# A nanobody against the hydrogenase subunit HndA

The surface this nanobody covers on HndA, a subunit of a bacterial NADP-reducing hydrogenase, is built from helices and neighbouring loops and mixes aromatic, aliphatic and charged side chains.

Target: MVNQEIKEKIMGIIEKYQREKEKLVMILLEVQKLTDRNYIDMEWAKLIAEELKIPYTKVYDVITFYSMFSIKPRGKYVIEICKSAPCHVNKSKDVVKEFEEILNIKMGETTPDNLFTLQYTSCIGACDVAPAIKIGEKVYGNLNKEKIQQIVMDYRNNSI

Starting nanobody: QVQLQESGGGLVQAGGSLRLSCAASGRTSSLKEMGWFRQAPGKEREFVATVLRKIDLTVYADFVKGRFTLSRDNAKNMVYLQMNSLKPEDTAVYYCGAGRGNLLRILGGSADYWGQGTQVTVSS

Predicted complex (target, then binder):
């Protein structure tokens, strides 16, 4: 069911948060990073629910309610593109198109080498630096074609 | 747009209690979180507590240590922060913050919408 090594790491994270159900989001954030695939497997979610003594459906609801979580494996680097209101619509479409072209995938997909996933995210109030994206903790603003190409190149080089 | 209005701040002696309220109005259906942050003089704004909308789950900063309790009234688009056993260190401007799904920017000091803040002063 759950790989023993992964299970031990999940149990360690749960114990770190003292098995408190109020720490569910913190637990999920750490569990999602246990592999380079940025996801929480269904069986991991069931284990977490059992150990916190809460319904599995509550854990599943949290995972599916927030775009930062995923029940399905994603790329090592999740490129989050802000889906902003009308004042950014043409610039956001250009950013999405450029990433789709350089990565040879469509929005919502993961590259075949499992390095990148493209997805939308909620607006983060970065209008002053739009068009913007987020990868992990890093925000990249004032994007153009050249900056997008450099960002992808930098991440590809770091993964070698 | 979403507007947030705080109330309930004031001056209280150490060991006392206050109850803060935050009302949300406008396009509130897009909100996934509502909660509280605080900013003491000369310090960065820090996360205090939030509730996940539709999922009855509350997240607290570690320094709360059970002294503060967040509750909500979804029909009125209200969240409340009951603050007990107040310490002088709790003196700060308390801000209501709301988010559309980035979990108040991973529980830091950032939100999508802010109120104007309400002063809480705890005297020794």
């Amino acid at each position: 069911m759950v790989n023993q090594e992964i299970k031990e790491k999940i149990m360690g994270i749960i114990e770190k948060y003292q098995r408190e159900k109020e720490k569910l989001v913190m637990i999920l954030l750490e569990v999602q990073k246990l592999t380079d695939r940025n996801y929480i497997d269904m069986e991991w979610a069931k284990l977490i629910a059992e150990e916190l003594k809460i319904p599995y459906t509550k854990v599943y609801d949290v995972i599916t309610f927030y775009s930062m979580f995923s029940i399905k494996p994603r790329g090592k680097y999740v490129i989050e593109i802000c889906k902003s209101a009308p004042c950014h619509v043409n610039k956001s479409k250009d950013v999405v198109k450029e990433f789709e072209e350089i990565l040879n995938i469509k929005m919502g997909e993961t590259t075949p080498d499992n390095l990148f996933t493209l997805q939308y995210t909620s607006c983060i109030g970065a209008c002053d630096v739009a068009p913007a994206i987020k990868i992990g903790e890093k925000v990249y603003g004032n994007l153009n074609k050249e900056k997008i190409q450099q960002i992808v190149m930098d991440y590809r080089n770091n993964s070698i | 747009q979403v507007q947030l209005q705080e109330s309930g701040g004031g001056l209280v002696q150490a060991g006392g209690s206050l109850r803060l309220s935050c009302a949300a109005s406008g396009r509130t259906s897009s909100l996934k979180e509502m909660g509280w942050f605080r900013q003491a003089p000369g310090k960065e704004r820090e996360f205090v507590a939030t509730v996940l909308r539709k999922i009855d789950l509350t997240v607290y900063a570690d320094f709360v240590k059970g002294r503060f309790t967040l509750s909500r009234d979804n029909a009125k688009n209200m969240v409340y922060l009951q603050m007990n056993s107040l310490k002088p260190e709790d003196t700060a401007v308390y801000y209501c913050g709301a988010g559309r799904g980035n979990l108040l920017r991973i529980l830091g000091g950032s939100a999508d919408y802010w109120g104007q803040g309400t002063q809480v002063t705890v005297s020794s």

All structures and outcomes here are inferred from computation rather than measured. Numbering runs sequentially along each chain, without an antibody scheme. Each step mutates the binder, starting from the best design so far, the incumbent.

## The edges of CDR2 and CDR3

The first step combines Asp56Thr and Leu107Arg. Asp56 only grazes target Lys58, as Leu107 does target Met26. The prediction for the pair is impaired binding. The variant cannot be placed reliably on HndA, so its contacts offer no explanation.

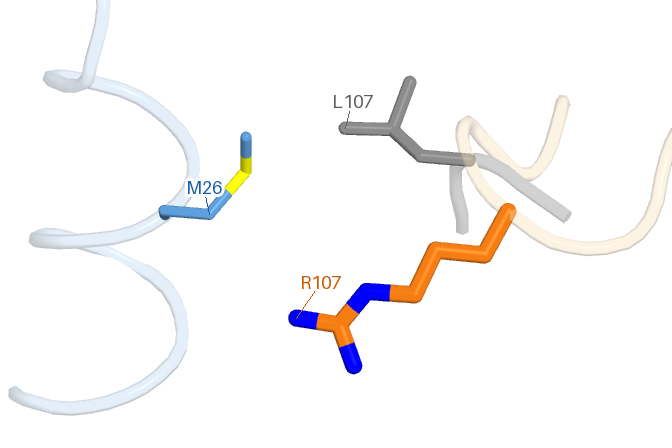
Leu107Arg near target Met26, overlaid on the earlier pose, with the old side chain gray, the new one orange and target residues blue. Only one of the repeated predictions is pictured each time, with dashes for its possible hydrogen bonds; a bond that most other predictions lack is treated as absent in the text.

Gly101Arg and Asn102His alter CDR3, where Gly101 brushes target Tyr66 and Asn102 skims target Thr121, Ser122 and Ile124. The modelled grip loosens. No dependable pose emerges; perhaps this stretch has little room for larger side chains.

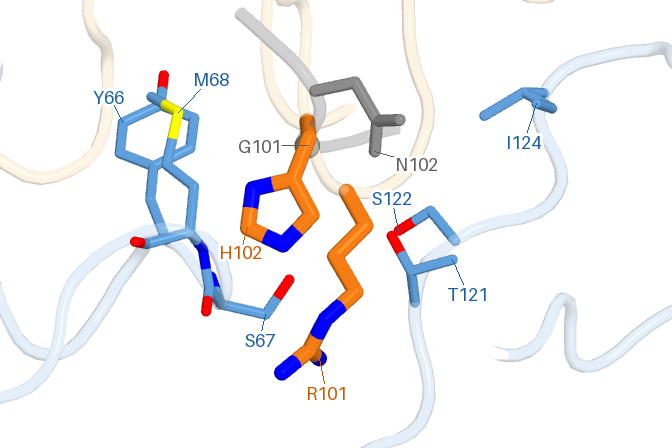
Asn102His and Gly101Arg overlaid on the earlier pose, with target Tyr66, Ser67, Met68, Thr121, Ser122 and Ile124.

## Around target Phe65 and Tyr66

Leu52Arg and Gly101Tyr both sit by target Tyr66, which the leucine rests against and the glycine just reaches. Together they are expected to make a looser binder. The pose is again uncertain, and crowding around Tyr66 is one possible cause.

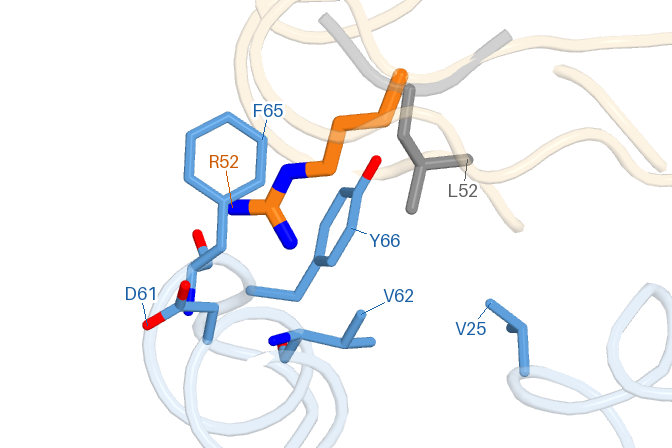
Leu52Arg overlaid on the earlier pose, with target Val25, Asp61, Val62, Phe65 and Tyr66.

Leu52Trp replaces the same leucine, while Asn102Ser shortens the residue skimming the target's Ser122 loop. This is predicted to be a poorer binder than the incumbent. It also lacks a trustworthy pose, which would fit limited space at position 52, although the serine could equally be responsible.

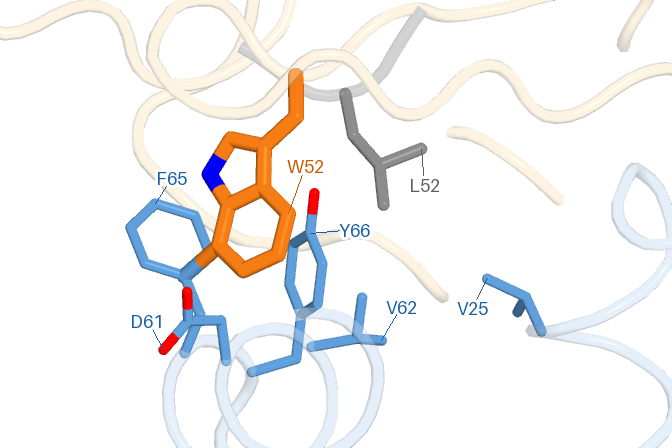
Leu52Trp with target Val25, Asp61, Val62, Phe65 and Tyr66.

Next come Arg53Leu and Ile55Phe. Arg53 has no stable partner, whereas Ile55 lies along target Lys58, Asp61, Val62 and Phe65. The computed outcome is a gain, and both mutations are carried forward. Leu53 stays off the target, while Phe55 covers Asp61, Val62, Phe65 and now Tyr66. A ring meeting both target aromatics plausibly helps, even though the salt bridge from binder Asp62 to target Lys23 is lost, but the leucine's share cannot be separated.

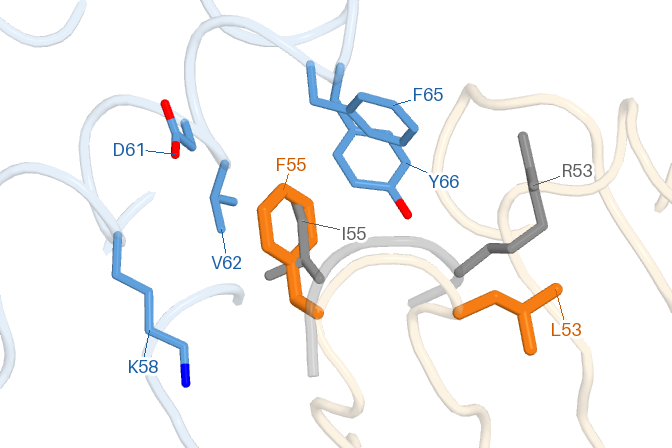
Ile55Phe and Arg53Leu with target Lys58, Asp61, Val62, Phe65 and Tyr66.

## CDR1 and its neighbouring loops

Glu33Trp and Arg105Thr replace a glutamate lying against target Tyr66 and an arginine that, in this incumbent, only grazes target Lys134. Predicted binding is essentially unchanged, and the incumbent stays. Trp33 finds no lasting contact, and Thr105 lightly meets target Ile124 and Lys134. The pose shifts: binder Lys32 leaves target Phe65 and Tyr66, while binder Leu57 gains target Glu22, Val25 and Val62, possibly an even trade.

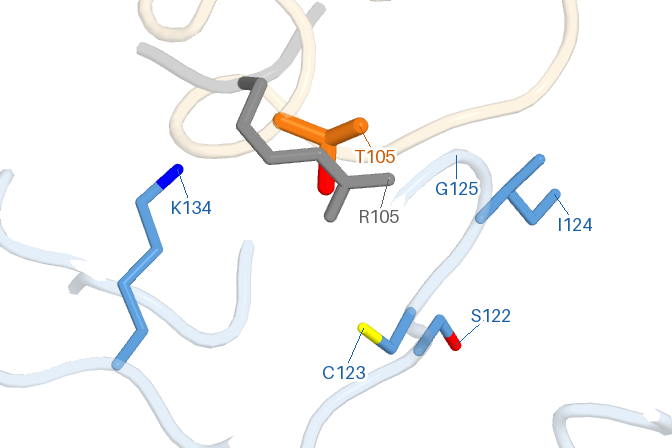
Arg105Thr with target Ser122, Cys123, Ile124, Gly125 and Lys134.

Leu52Pro changes the leucine now touching target Val25 and Tyr66, and Phe55Ile removes the ring spanning target Asp61 to Tyr66. The model predicts about the same binding, so neither is kept. Ile55 falls short of Tyr66, but Pro52 meets both target aromatics and the salt bridge to target Lys23 returns. These contacts may compensate for the ring, or the retained Leu53 may account for some of the earlier gain.

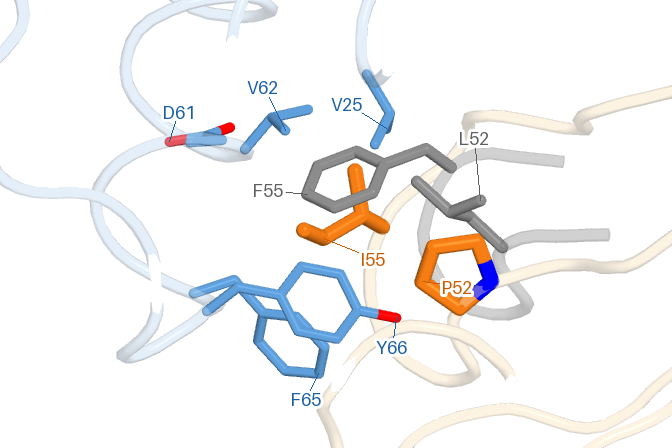
Phe55Ile and Leu52Pro with target Val25, Asp61, Val62, Phe65 and Tyr66.

The binder is next altered by Lys32Tyr and Ser110Asp. Lys32 lies against target Phe65 and Tyr66, hydrogen-bonding to the backbone of the former and through its own backbone to the latter; Ser110 has no regular contact. The predicted grip tightens greatly, and this becomes the incumbent.

Tyr32 keeps only the packing against Phe65, and Asp110 remains unengaged, so local contacts hardly explain the size of the gain. Elsewhere, the backbone of binder Phe55 bonds to target Lys58, binder Asn102 bonds to the backbone of target Cys123, and framework Tyr60 meets target Glu22. The nanobody may be better seated overall, through either mutation or both.

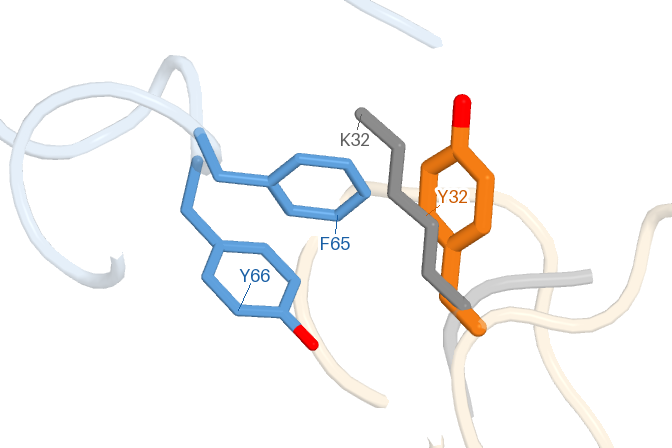
Lys32Tyr with target Phe65 and Tyr66.

## The helical face and target Met68

Phe55Ala strips the ring from target Asp61, Val62, Phe65 and Tyr66, while Ile106Trp enlarges a residue nestled against target Leu29 and Met68. The variant is predicted to bind more loosely than the incumbent. Ala55 scarcely reaches the helix, and Trp106 makes no sustained contact. Lost hydrophobic packing at either site could explain the decline.

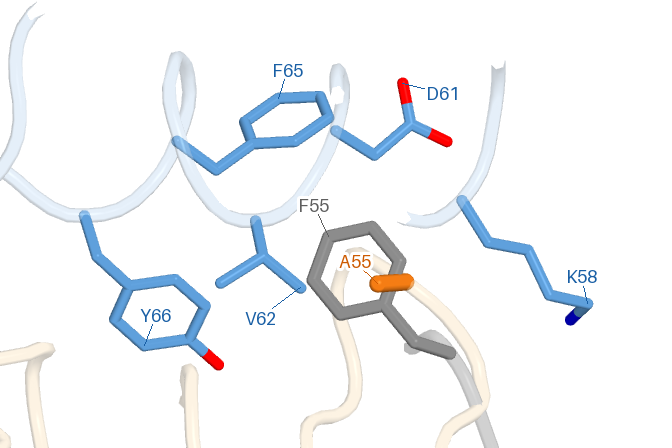
Phe55Ala with target Lys58, Asp61, Val62, Phe65 and Tyr66.

Val59Tyr changes a valine resting on target Val25 and Met26, and Ile106Met again replaces the isoleucine at target Leu29 and Met68. The expected result is a poorer binder. Tyr59 keeps the valine's partners, but Met106 disengages and binder Leu107 leaves target Val25. That suggests disturbed CDR3 packing, without ruling out a cost from the tyrosine.

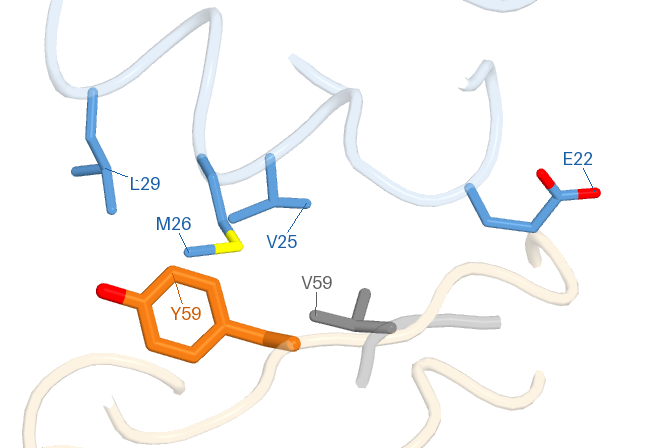
Val59Tyr with target Glu22, Val25, Met26 and Leu29.

Phe55His and Ile106Leu make closer replacements for the ring on the target helix and the isoleucine beside target Met68. The computed outcome is a large loss. His55 hydrogen-bonds to target Asp61 and Tyr66 and retains much of the packing, yet the pose shifts, binder Glu33 loses Tyr66, and Leu106 holds no contact. The new hydrogen bonds apparently do not repay the rearrangement.

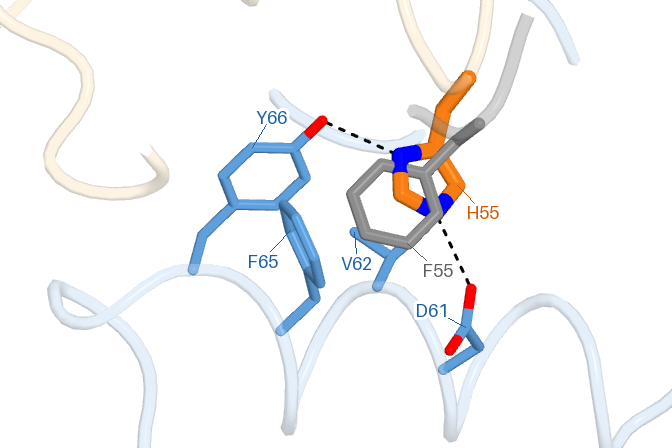
Phe55His with target Asp61, Val62, Phe65 and Tyr66.

## From the aromatic patch to target Lys134

Tyr32Arg and Leu52Ile replace the tyrosine on target Phe65 and a leucine now only brushing target Val25 and Tyr66. Modelled binding is impaired. Arg32 lies against Phe65 and bonds to its backbone, as lysine did, and Ile52 contacts both aromatics. However, binder Phe55 loses target Tyr66 and its bond to Lys58, and framework Tyr60 leaves target Glu22, so the earlier seating seems partly undone.

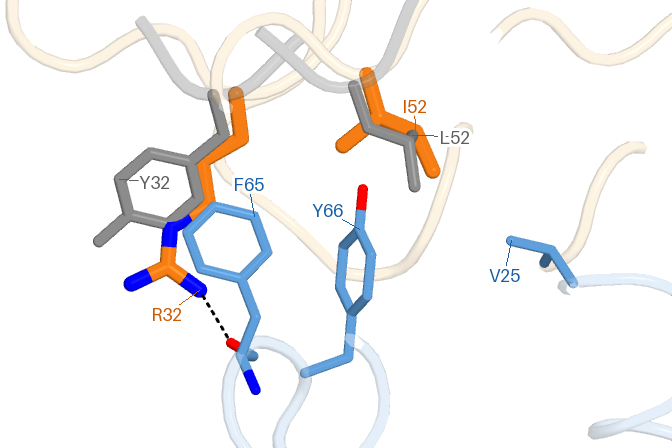
Tyr32Arg and Leu52Ile with target Val25, Phe65 and Tyr66.

Met34Leu and Gly108Gln change residues with no persistent target contact. The prediction is improved binding, and both join the incumbent. Leu34 still makes no contact, while Gln108 hydrogen-bonds to target Lys134 and binder Leu104 settles against target Met68. These additions may outweigh lost contacts with target Met26, Leu29 and Thr121, though Leu34 could also help indirectly.

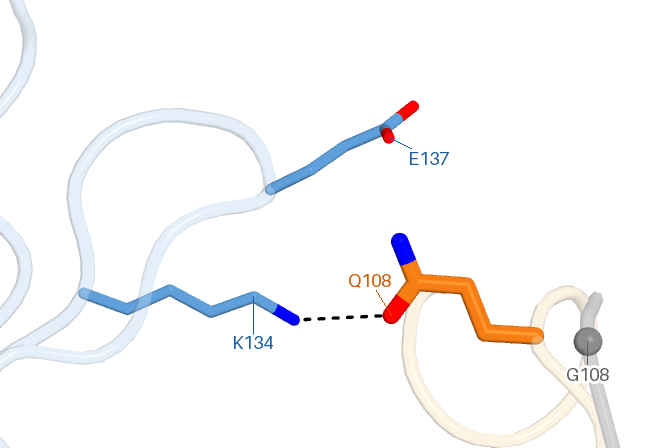
Gly108Gln with target Lys134 and Glu137.

Phe55Leu takes the ring off the aromatic patch, and Arg105Leu replaces an arginine that now lies along target Ile124 and bonds to the backbone of Cys123. The expected grip loosens sharply. Leu55 keeps target Lys58, Asp61 and Val62 but misses both aromatics. Leu105 disengages, and binder Asn102 loses its bonds to the backbone of target Ser122 and Cys123. Weakening both regions at once probably explains the severity.

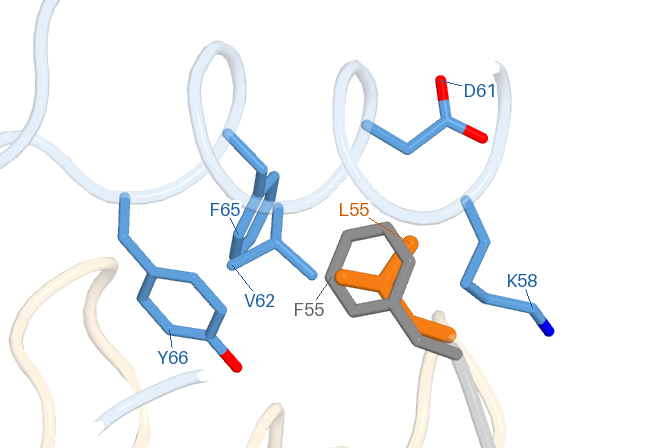
Phe55Leu with target Lys58, Asp61, Val62, Phe65 and Tyr66.

Glu33Tyr and Leu103Met converge on target Tyr66: Glu33 touches and hydrogen-bonds to it, while Leu103 sits among target Val25, Tyr66 and Met68. The pair is predicted to make a far looser binder. Met103 keeps the same partners, but Tyr33 has none, and binder Tyr32 loses target Phe65. The glutamate's hydrogen bond may help position CDR1; that bond was already absent from the incumbent in which Glu33Trp was tolerated.

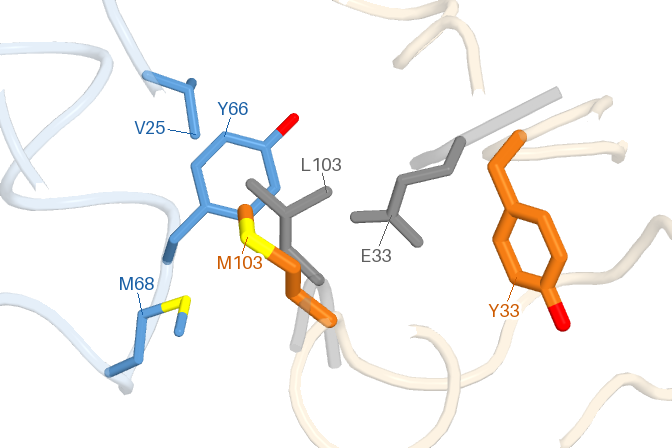
Leu103Met and Glu33Tyr with target Val25, Tyr66 and Met68.

## The whole interface

The best design carries Lys32Tyr, Met34Leu, Arg53Leu, Ile55Phe, Gly108Gln and Ser110Asp. It is predicted to bind far better than the starting nanobody, with a confidently modelled interface.

Final nanobody: QVQLQESGGGLVQAGGSLRLSCAASGRTSSLYELGWFRQAPGKEREFVATVLLKFDLTVYADFVKGRFTLSRDNAKNMVYLQMNSLKPEDTAVYYCGAGRGNLLRILQGDADYWGQGTQVTVSS

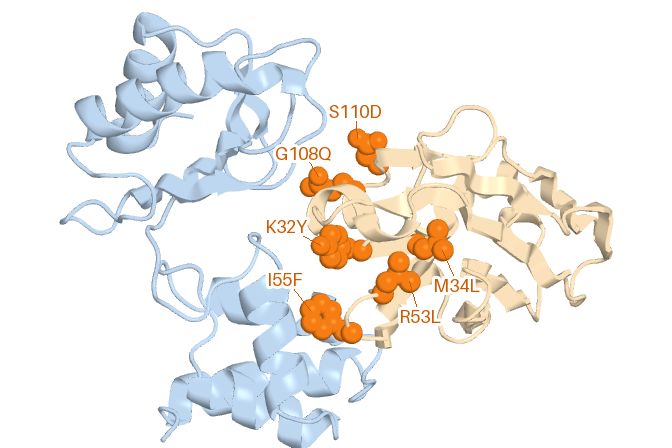
The final complex, with the target pale blue, the binder pale orange and side chains that differ from the start as orange spheres.

The predictions favor a binder that surrounds target Phe65 and Tyr66. That means aromatic Tyr32 and Phe55, a modest hydrophobic side chain at 52, Glu33 to hydrogen-bond with Tyr66, and leucines at 103 and 104 against target Met68. Around this core they favor polar side chains: Asn102 and Arg105 bonding to the backbone of the target's Cys123 loop, Gln108 reaching target Lys134, and framework Asp62 pairing with target Lys23.

They disfavor variants with bulky residues at binder positions 52 or 101, with alanine, histidine or leucine at 55, or with replacements for Ile106, and those that remove Glu33 or Arg105 while these are hydrogen-bonded. Because the mutations came in pairs, each preference is an inference. Throughout, a new local contact is best judged alongside what happens to the rest of the interface.